The target was the cell division protein ZapA from Nitrospinaceae. Its site consisted mainly of glutamate-rich helical surfaces, together with neighboring loops and a little strand.

ZapA sequence: MSQSSKIKIFGKTYTVKTPSGDIDPQELAEYVDNKMQELSTGSAKLSTLDLGVLTALNLAHELALVRQELATLKEDQESRQEEINQRVSSLVSQVKTGLA

Starting antibody Fv: VH: DVQLQESGPSLVKPSQTLSLTCSVTGDSVSSSLSSWIRKFPGNRLEYMGYVNLQGDTSYNPSLKSRISITRDTSKNQYYLDLNSVTTEDTATYYCANGPMDYWGQGTLVTVSA VL: DIVLTQSPATLSVTPGNSVSLSCRASQSVLVSLHWYQQKSHESPRLLIKYAEIRESGIPSRFRGRGRGTRFRLSINSVETEDFGMYFCQQGFRSTRTFGGGTKLEIK

Backbone model:
């Protein structure tokens, strides 16, 4: 059973289960709170619901960008491994031919 | 247009409390994050702390025992109190709003006997 | 505290050339990294918010990029009005911190 943590976001306290992956729920709460506080600046009155929706949209966009970069990095890693494999095969062939 | 202006003494004696006011126009002080920042001689910036929309505060740990940030929504102002000052507290003090897209002009405070 | 290390401390450039300034965080701040310019006798000015978003009124020659722990500010074709101090600042934690700054000066 995961432990529960108390977090505070935009002045309201929540009780949440500890997330998986060695992630500190206080860190997540601070990040969300900071975004909501900053989105409130200098504008017409926005409801807490609207701020929450805009924050969720910002986070979804960040997630999409991270997913794109992860896919690119995986493709690059696969390409480098294939290049290494081809170089090893070529070197082995050169050694065999040179010993002939 | 949001405008911020610092006011207060330019000279404070050691061991006294430095008290500054930030006057906000063009927006409510309670509708955005309200920060204090200082710049030391030598161009180093230090974030001192904030009061958020709910009135909760967060302070730089190095100042935690000496600092207080408060606000008065009826005057549309927020305040900095820094206790027990030394010459090391000589700096230009700024108030700033939101993600710090609006800053005051800054006020130089010298701590000297 | 999240430590932001800016490099170089001083960058000398001839107007018209391009430069790149670095900011490195001691731990991930995701995209919560902002860039400020401060000219002599002026208040700091927000240039770039959330790593890559130019503030309204900032010329397009200023570009930010990065996320996590590594961030850069690029200035294409530096103009004489660009000389001054540049600071990065993280907003990921409630205890915000600034980098030590980079001085951009004429060569």
């Amino acid at each position: 059973m995961s432990q529960s943590s108390k977090i505070k976001i935009f002045g309201k306290t929540y009780t949440v289960k500890t997330p998986s992956g060695d992630i500190d729920p206080q860190e997540l709460a601070e990040y969300v709170d900071n975004k909501m506080q900053e989105l409130s600046t200098g504008s017409a009155k926005l409801s807490t619901l609207d701020l929450g929706v805009l924050t969720a949209l910002n986070l979804a966009h960040e997630l999409a960008l991270v997913r794109q970069e992860l896919a690119t990095l995986k493709e690059d890693q696969e390409s480098r491994q294939e290049e290494i494999n081809q170089r090893v095969s070529s070197l082995v062939s050169q050694v065999k031919t040179g010993l002939a | 247009d949001v405008q911020l202006q610092e006011s207060g003494p330019s000279l404070v004696k050691p061991s006294q409390t430095l008290s500054l006011t930030c006057s906000v126009t063009g927006d409510s002080v309670s509708s955005s994050l309200s920060s204090w920042i200082r710049k030391f001689p030598g161009n180093r910036l230090e974030y001192m702390g904030y009061v958020n929309l709910q009135g909760d505060t967060s302070y730089n740990p190095s100042l935690k025992s000496r600092i207080s940030i408060t606000r008065d929504t009826s005057k549309n102002q927020y305040y900095l109190d820094l206790n027990s000052v030394t010459t090391e507290d000589t700096a230009t003090y700024y108030c700033a709003n939101g993600p710090m897209d609006y800053w005051g002009q800054g006020t130089l405070v010298t701590v000297s006997a | 505290d999240i430590v932001l290390t800016q490099s170089p401390a001083t960058l000398s450039v001839t107007p018209g050339n391009s430069v790149s300034l670095s900011c490195r965080a001691s731990q991930s701040v995701l995209v919560s990294l902002h860039w400020y310019q401060q000219k002599s006798h002026e208040s700091p000015r927000l240039l770039i918010k959330y790593a890559e978003i130019r503030e309204s009124g900032i010329p397009s020659r200023f570009r930010g990029r990065g996320r996590g722990t590594r961030f850069r500010l690029s200035i294409n074709s530096v103009e004489t009005e660009d000389f001054g101090m540049y600071f990065c600042q993280q907003g990921f934690r409630s205890t915000r911190t600034f980098g030590g700054g980079t001085k951009l000066e004429i060569k």

All structures and binding outcomes here came from computation, and none was measured. Antibody residues carry H: or L: for the heavy or light chain and are numbered sequentially along each; residues without a prefix are ZapA's. Each design was built on and compared with the baseline, the best design up to that point.

The first design put glycine in place of H:Ser32, which rested against Thr41, and arginine in place of L:Ser94, which grazed Glu30 and Asn34. Predicted binding was about unchanged, and neither mutation was kept. The arginine formed a salt bridge with Glu30, but the antibody shifted, gaining heavy-chain hydrogen bonds to Asp33 and Asn34 while giving up light-chain contacts with Tyr31, Asn34 and Val66. These changes may have cancelled out.

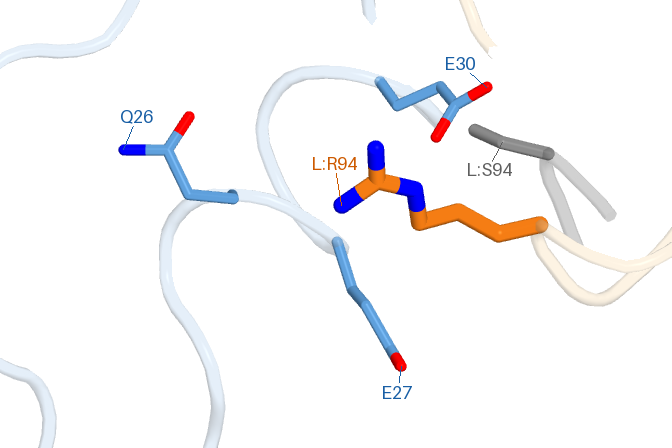
Arginine (orange) in place of L:Ser94 (gray, overlaid on the new pose), with ZapA's Gln26, Glu27 and Glu30 in blue. The close-ups each come from a single predicted structure, whose polar contacts are dashed; some don't hold up in repeat predictions, and the text doesn't count them.

Next came phenylalanine in place of L:Val31, which lay against Glu62, and glutamate in place of L:Arg96, which hydrogen-bonded to Asn34 and formed a salt bridge with Glu38. The pair was predicted to destabilize the complex severely and was dropped. No reliable pose emerged, but a negative charge facing Glu38 would plausibly turn attraction into repulsion.

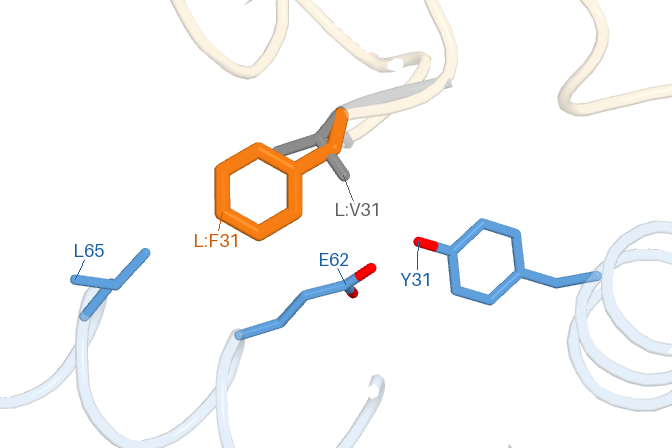
Phenylalanine in place of L:Val31, overlaid on the baseline's pose near Tyr31, Glu62 and Leu65.

The third design had aspartate in place of H:Asn97, which brushed Thr41, and valine in place of L:Ser94, at the fringe of Glu30 and Asn34. This was predicted to be harmless but no help, so the baseline stayed. The valine leaned on Glu30, the aspartate found no lasting partner, and nearby contacts were reshuffled. Neither position appeared decisive.

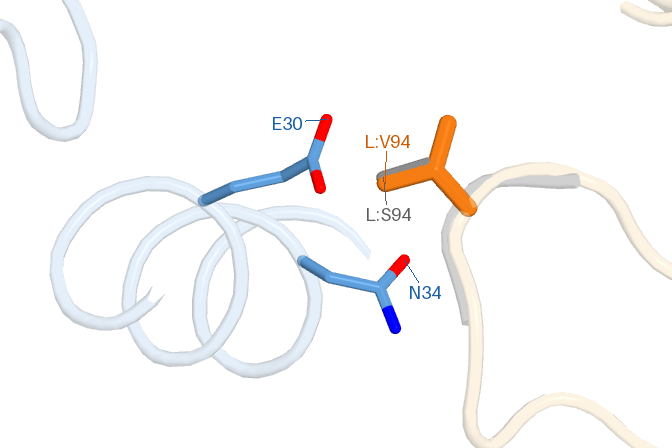
Valine in place of L:Ser94, with the old residue overlaid on the new pose, beside Glu30 and Asn34.

Leucine in place of H:Asn97 was then paired with threonine in place of H:Gly98; both old residues only skimmed Thr41. The result was a predicted loss, and the pair was discarded. The pose was too uncertain to explain it, though glycine can adopt backbone shapes that a branched threonine resists.

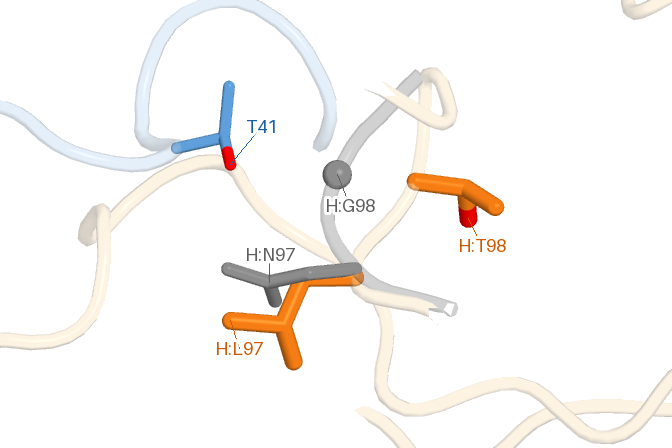
Leucine in place of H:Asn97 and threonine in place of H:Gly98, overlaid on the baseline's pose near Thr41.

The fifth design combined alanine in place of H:Ser32, which sat against Thr41, with phenylalanine in place of L:Val31, the neighbor of Glu62. It was predicted to bind better and became the baseline. The alanine touched Ser40, Thr41 and Gly42 only lightly, while the phenylalanine reached beyond Glu62 to Leu65 and Val66. Covering that hydrophobic patch was a likely benefit, although neither mutation was tested alone. The result also pointed to the glutamate at L:96 as the second design's problem.

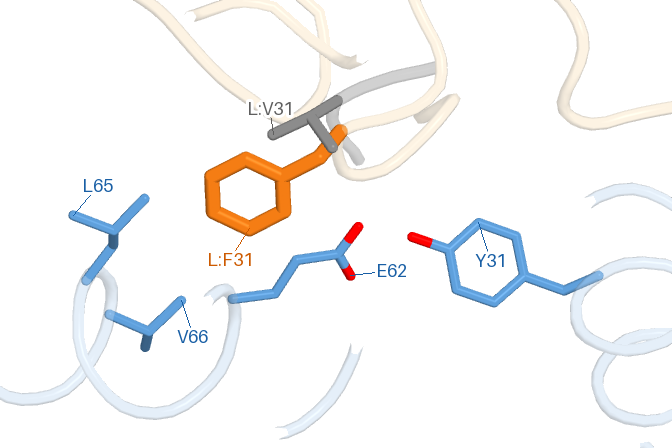
Phenylalanine in place of L:Val31, among Tyr31, Glu62, Leu65 and Val66.

Arginine was then tried in place of H:Gly98, which grazed Glu38, and in place of L:Phe31, which covered Glu62, Leu65 and Val66. Together they were predicted to weaken binding and were not retained. H:Arg98 hydrogen-bonded to the Thr41 backbone, but L:Arg31 kept only the Glu62 contact, and L:Arg93 lost its salt bridge to Glu30. Added positive charge apparently could not make up for uncovering the hydrophobic patch.

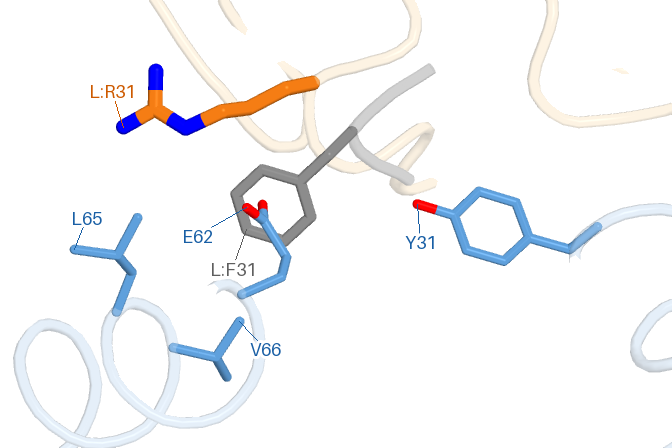
Arginine in place of L:Phe31, with Tyr31, Glu62, Leu65 and Val66.

The seventh design placed leucine in place of H:Gln54, which lay against Phe10 and Gly11 and hydrogen-bonded to Gln37, and tryptophan in place of L:Phe31, over Glu62, Leu65 and Val66. A large predicted loss ruled it out. With no dependable pose, the cause was unclear: leucine's side chain cannot hydrogen-bond, and tryptophan may have been too bulky.

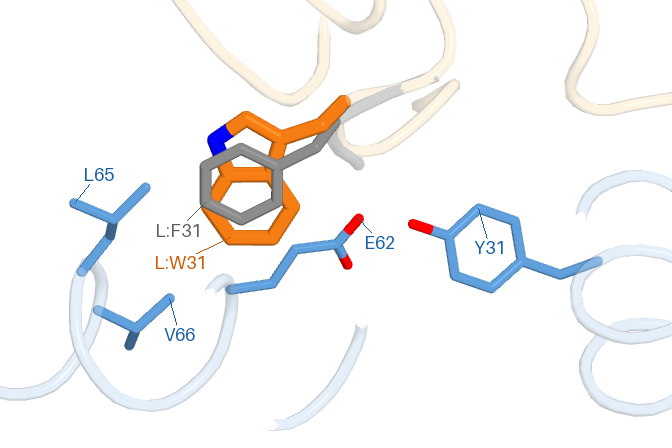
Tryptophan in place of L:Phe31, shown with Tyr31, Glu62, Leu65 and Val66.

Another design used leucine in place of L:Tyr50, a hydrogen-bond partner of Glu38, and tryptophan in place of L:Phe92, which contacted Glu27 and Tyr31 and bonded to Asn34 through its backbone. It was predicted to bind far worse and was set aside. The antibody could not be placed with confidence; the missing hydroxyl, the larger ring or both could have been responsible.

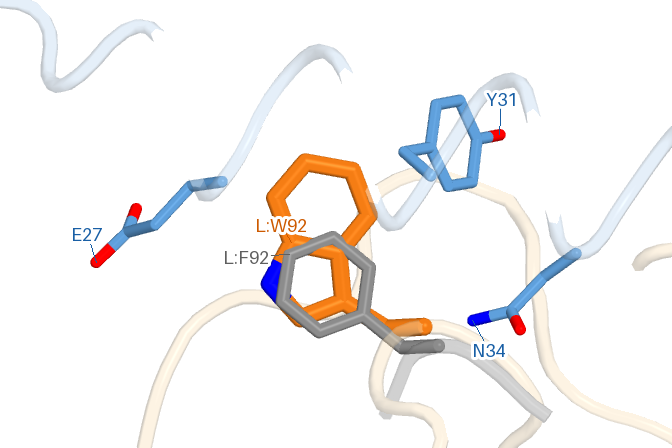
Tryptophan in place of L:Phe92, near Glu27, Tyr31 and Asn34.

The ninth design had glycine in place of H:Met100, which had no steady contact with ZapA, and glutamate in place of H:Asp101, which brushed Thr41. The predicted effect was essentially neutral, leaving the baseline as it was. The new residues remained just as peripheral, which probably explained the indifference.

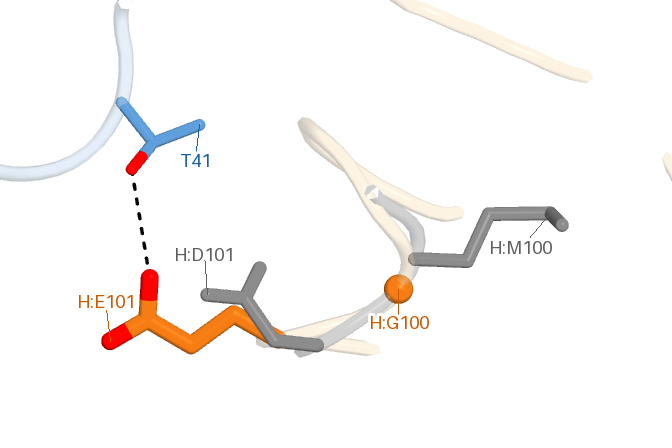
Glycine in place of H:Met100 and glutamate in place of H:Asp101, with Thr41.

Threonine in place of L:Ser32, which skimmed Tyr31 and Lys35, came with isoleucine in place of L:Arg93, which formed salt bridges with Glu27 and Glu30. The combination was predicted to be harmful and was dropped. The threonine made no stable contact, the isoleucine settled on Tyr31, and the pose moved, separating H:Leu53 from Phe10 and H:Pro99 from Glu38. Hydrophobic contact seemed a poor substitute for charge pairing here.

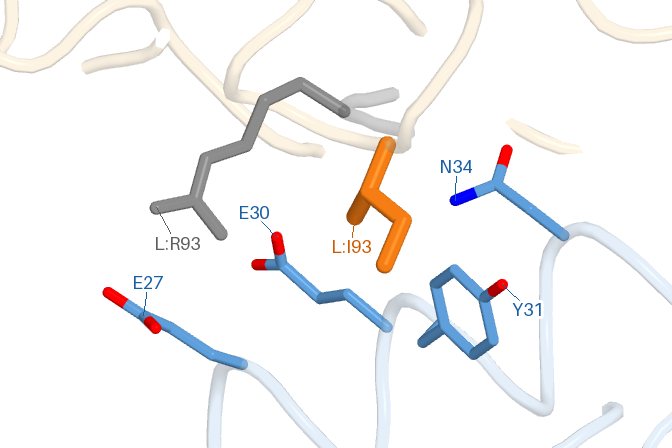
Isoleucine in place of L:Arg93, with Glu27, Glu30, Tyr31 and Asn34.

The eleventh design put serine in place of H:Asp27, which touched Gly42 and hydrogen-bonded to the Ser43 backbone, and glycine in place of L:Arg93, the partner of Glu27 and Glu30. It was predicted to weaken binding greatly, and the baseline stood. No trustworthy pose resulted, but removal of the arginine's charge was again a suspect.

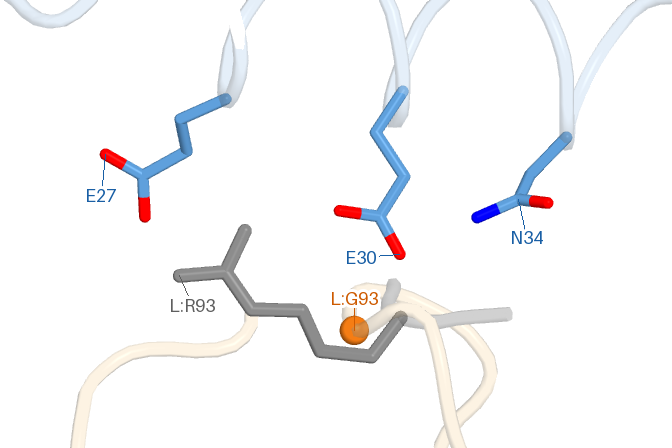
Glycine in place of L:Arg93, overlaid on the baseline's pose near Glu27, Glu30 and Asn34.

Next were isoleucine in place of H:Pro99, which rested on Glu38, and threonine in place of L:Glu52, which grazed Leu65. These were predicted to stabilize the complex, and both entered the baseline. The isoleucine still lay on Glu38, and the threonine lightly touched His61 and Leu65. Neighboring L:Ile53 gained contact with His61, while L:Arg67 stopped packing against Glu69. Removing a negative charge near an acidic helix may have helped, though the two mutations' shares were unknown.

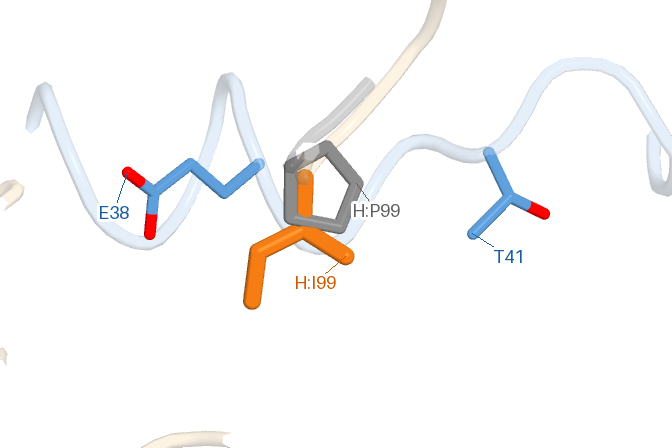
Isoleucine in place of H:Pro99, beside Glu38 and Thr41.

The thirteenth design had leucine in place of H:Asn52, which lay against Gln37, and alanine in place of L:Arg93, still paired with Glu27 and Glu30. The predicted loss was large, and neither was kept. There was no credible pose to inspect, but every design lacking this arginine had fared worse, whatever mutation accompanied it.

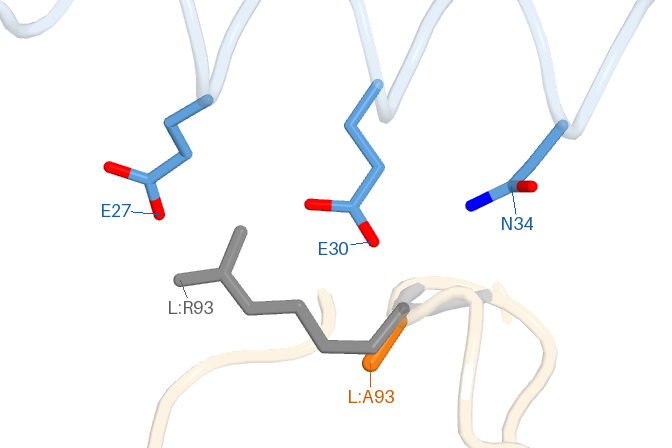
Alanine in place of L:Arg93, overlaid on the baseline's pose with Glu27, Glu30 and Asn34.

Serine in place of L:Phe31, which spanned Glu62, Leu65 and Val66, was combined with tyrosine in place of L:Ser32, at the edge of Tyr31 and Lys35. This design was predicted to bind much worse and was abandoned. The tyrosine packed against and hydrogen-bonded to Tyr31, Lys35 and Glu62, yet the serine held no steady contact. The antibody also shifted, losing contacts with Phe10 and Gly42 and the hydrogen bond from L:His34 to Glu38. The new bonds apparently did not repay those losses.

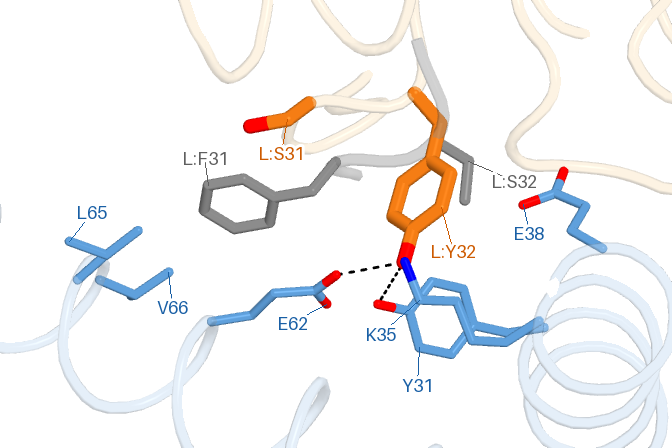
Serine in place of L:Phe31 and tyrosine in place of L:Ser32, with Tyr31, Lys35, Glu38, Glu62, Leu65 and Val66.

The fifteenth design introduced glycine in place of H:Asp27, which rested on Gly42, and glutamate in place of L:Leu30, which rested on Tyr31. The pair was predicted to strengthen binding and was carried forward. The glycine only brushed Gly42 and the glutamate stayed on Tyr31, so the contacts did not explain the gain. Still, the aspartate was evidently dispensable, which further implicated the loss of L:Arg93 in the eleventh design.

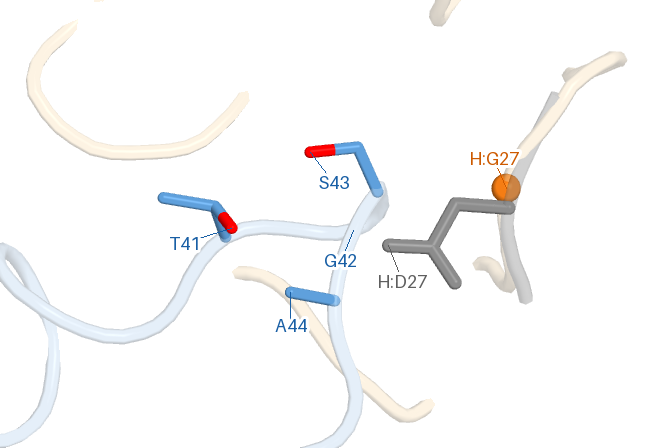
Glycine in place of H:Asp27, near Thr41, Gly42, Ser43 and Ala44.

That design was the best overall, carrying H:Gly27, H:Ala32, H:Ile99, L:Glu30, L:Phe31 and L:Thr52. It was predicted to bind far better than the starting antibody, although its modelled interface was only moderately confident.

Final sequence: VH: DVQLQESGPSLVKPSQTLSLTCSVTGGSVSSALSSWIRKFPGNRLEYMGYVNLQGDTSYNPSLKSRISITRDTSKNQYYLDLNSVTTEDTATYYCANGIMDYWGQGTLVTVSA VL: DIVLTQSPATLSVTPGNSVSLSCRASQSVEFSLHWYQQKSHESPRLLIKYATIRESGIPSRFRGRGRGTRFRLSINSVETEDFGMYFCQQGFRSTRTFGGGTKLEIK

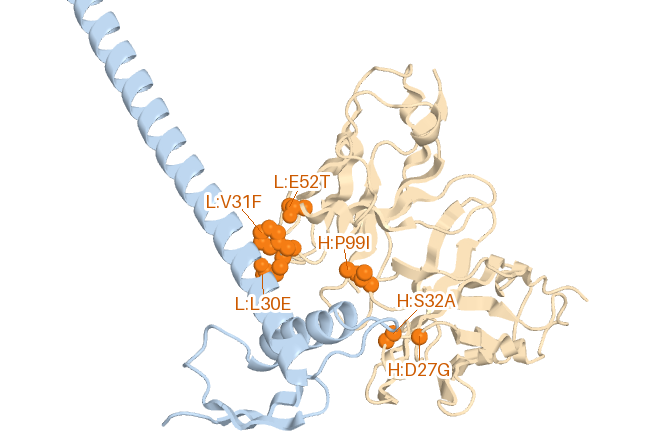
The final complex, with ZapA in pale blue, the antibody in pale orange and side chains that differ from the start as orange spheres.

With the caution that mutations always came in pairs, the predictions favored arginines at L:93 and L:96, facing Glu27 and Glu38, and phenylalanine at L:31, over Glu62, Leu65 and Val66. They also favored keeping L:Phe92 on Tyr31, the hydrogen bond from L:Tyr50 to Glu38, and polar H:Asn52 and H:Gln54 beside Gln37. H:Leu53 on Phe10 and the salt bridges from H:Asp56 to Lys8 and L:Arg67 to Glu69 supported the final model but were never varied. L:94, H:100 and H:101 appeared tolerant. The predictions argued against removing the positive charge at L:93, reversing it at L:96, using serine, arginine or tryptophan at L:31, replacing H:Gly98 with larger residues, and pursuing new hydrogen bonds at the expense of established contacts.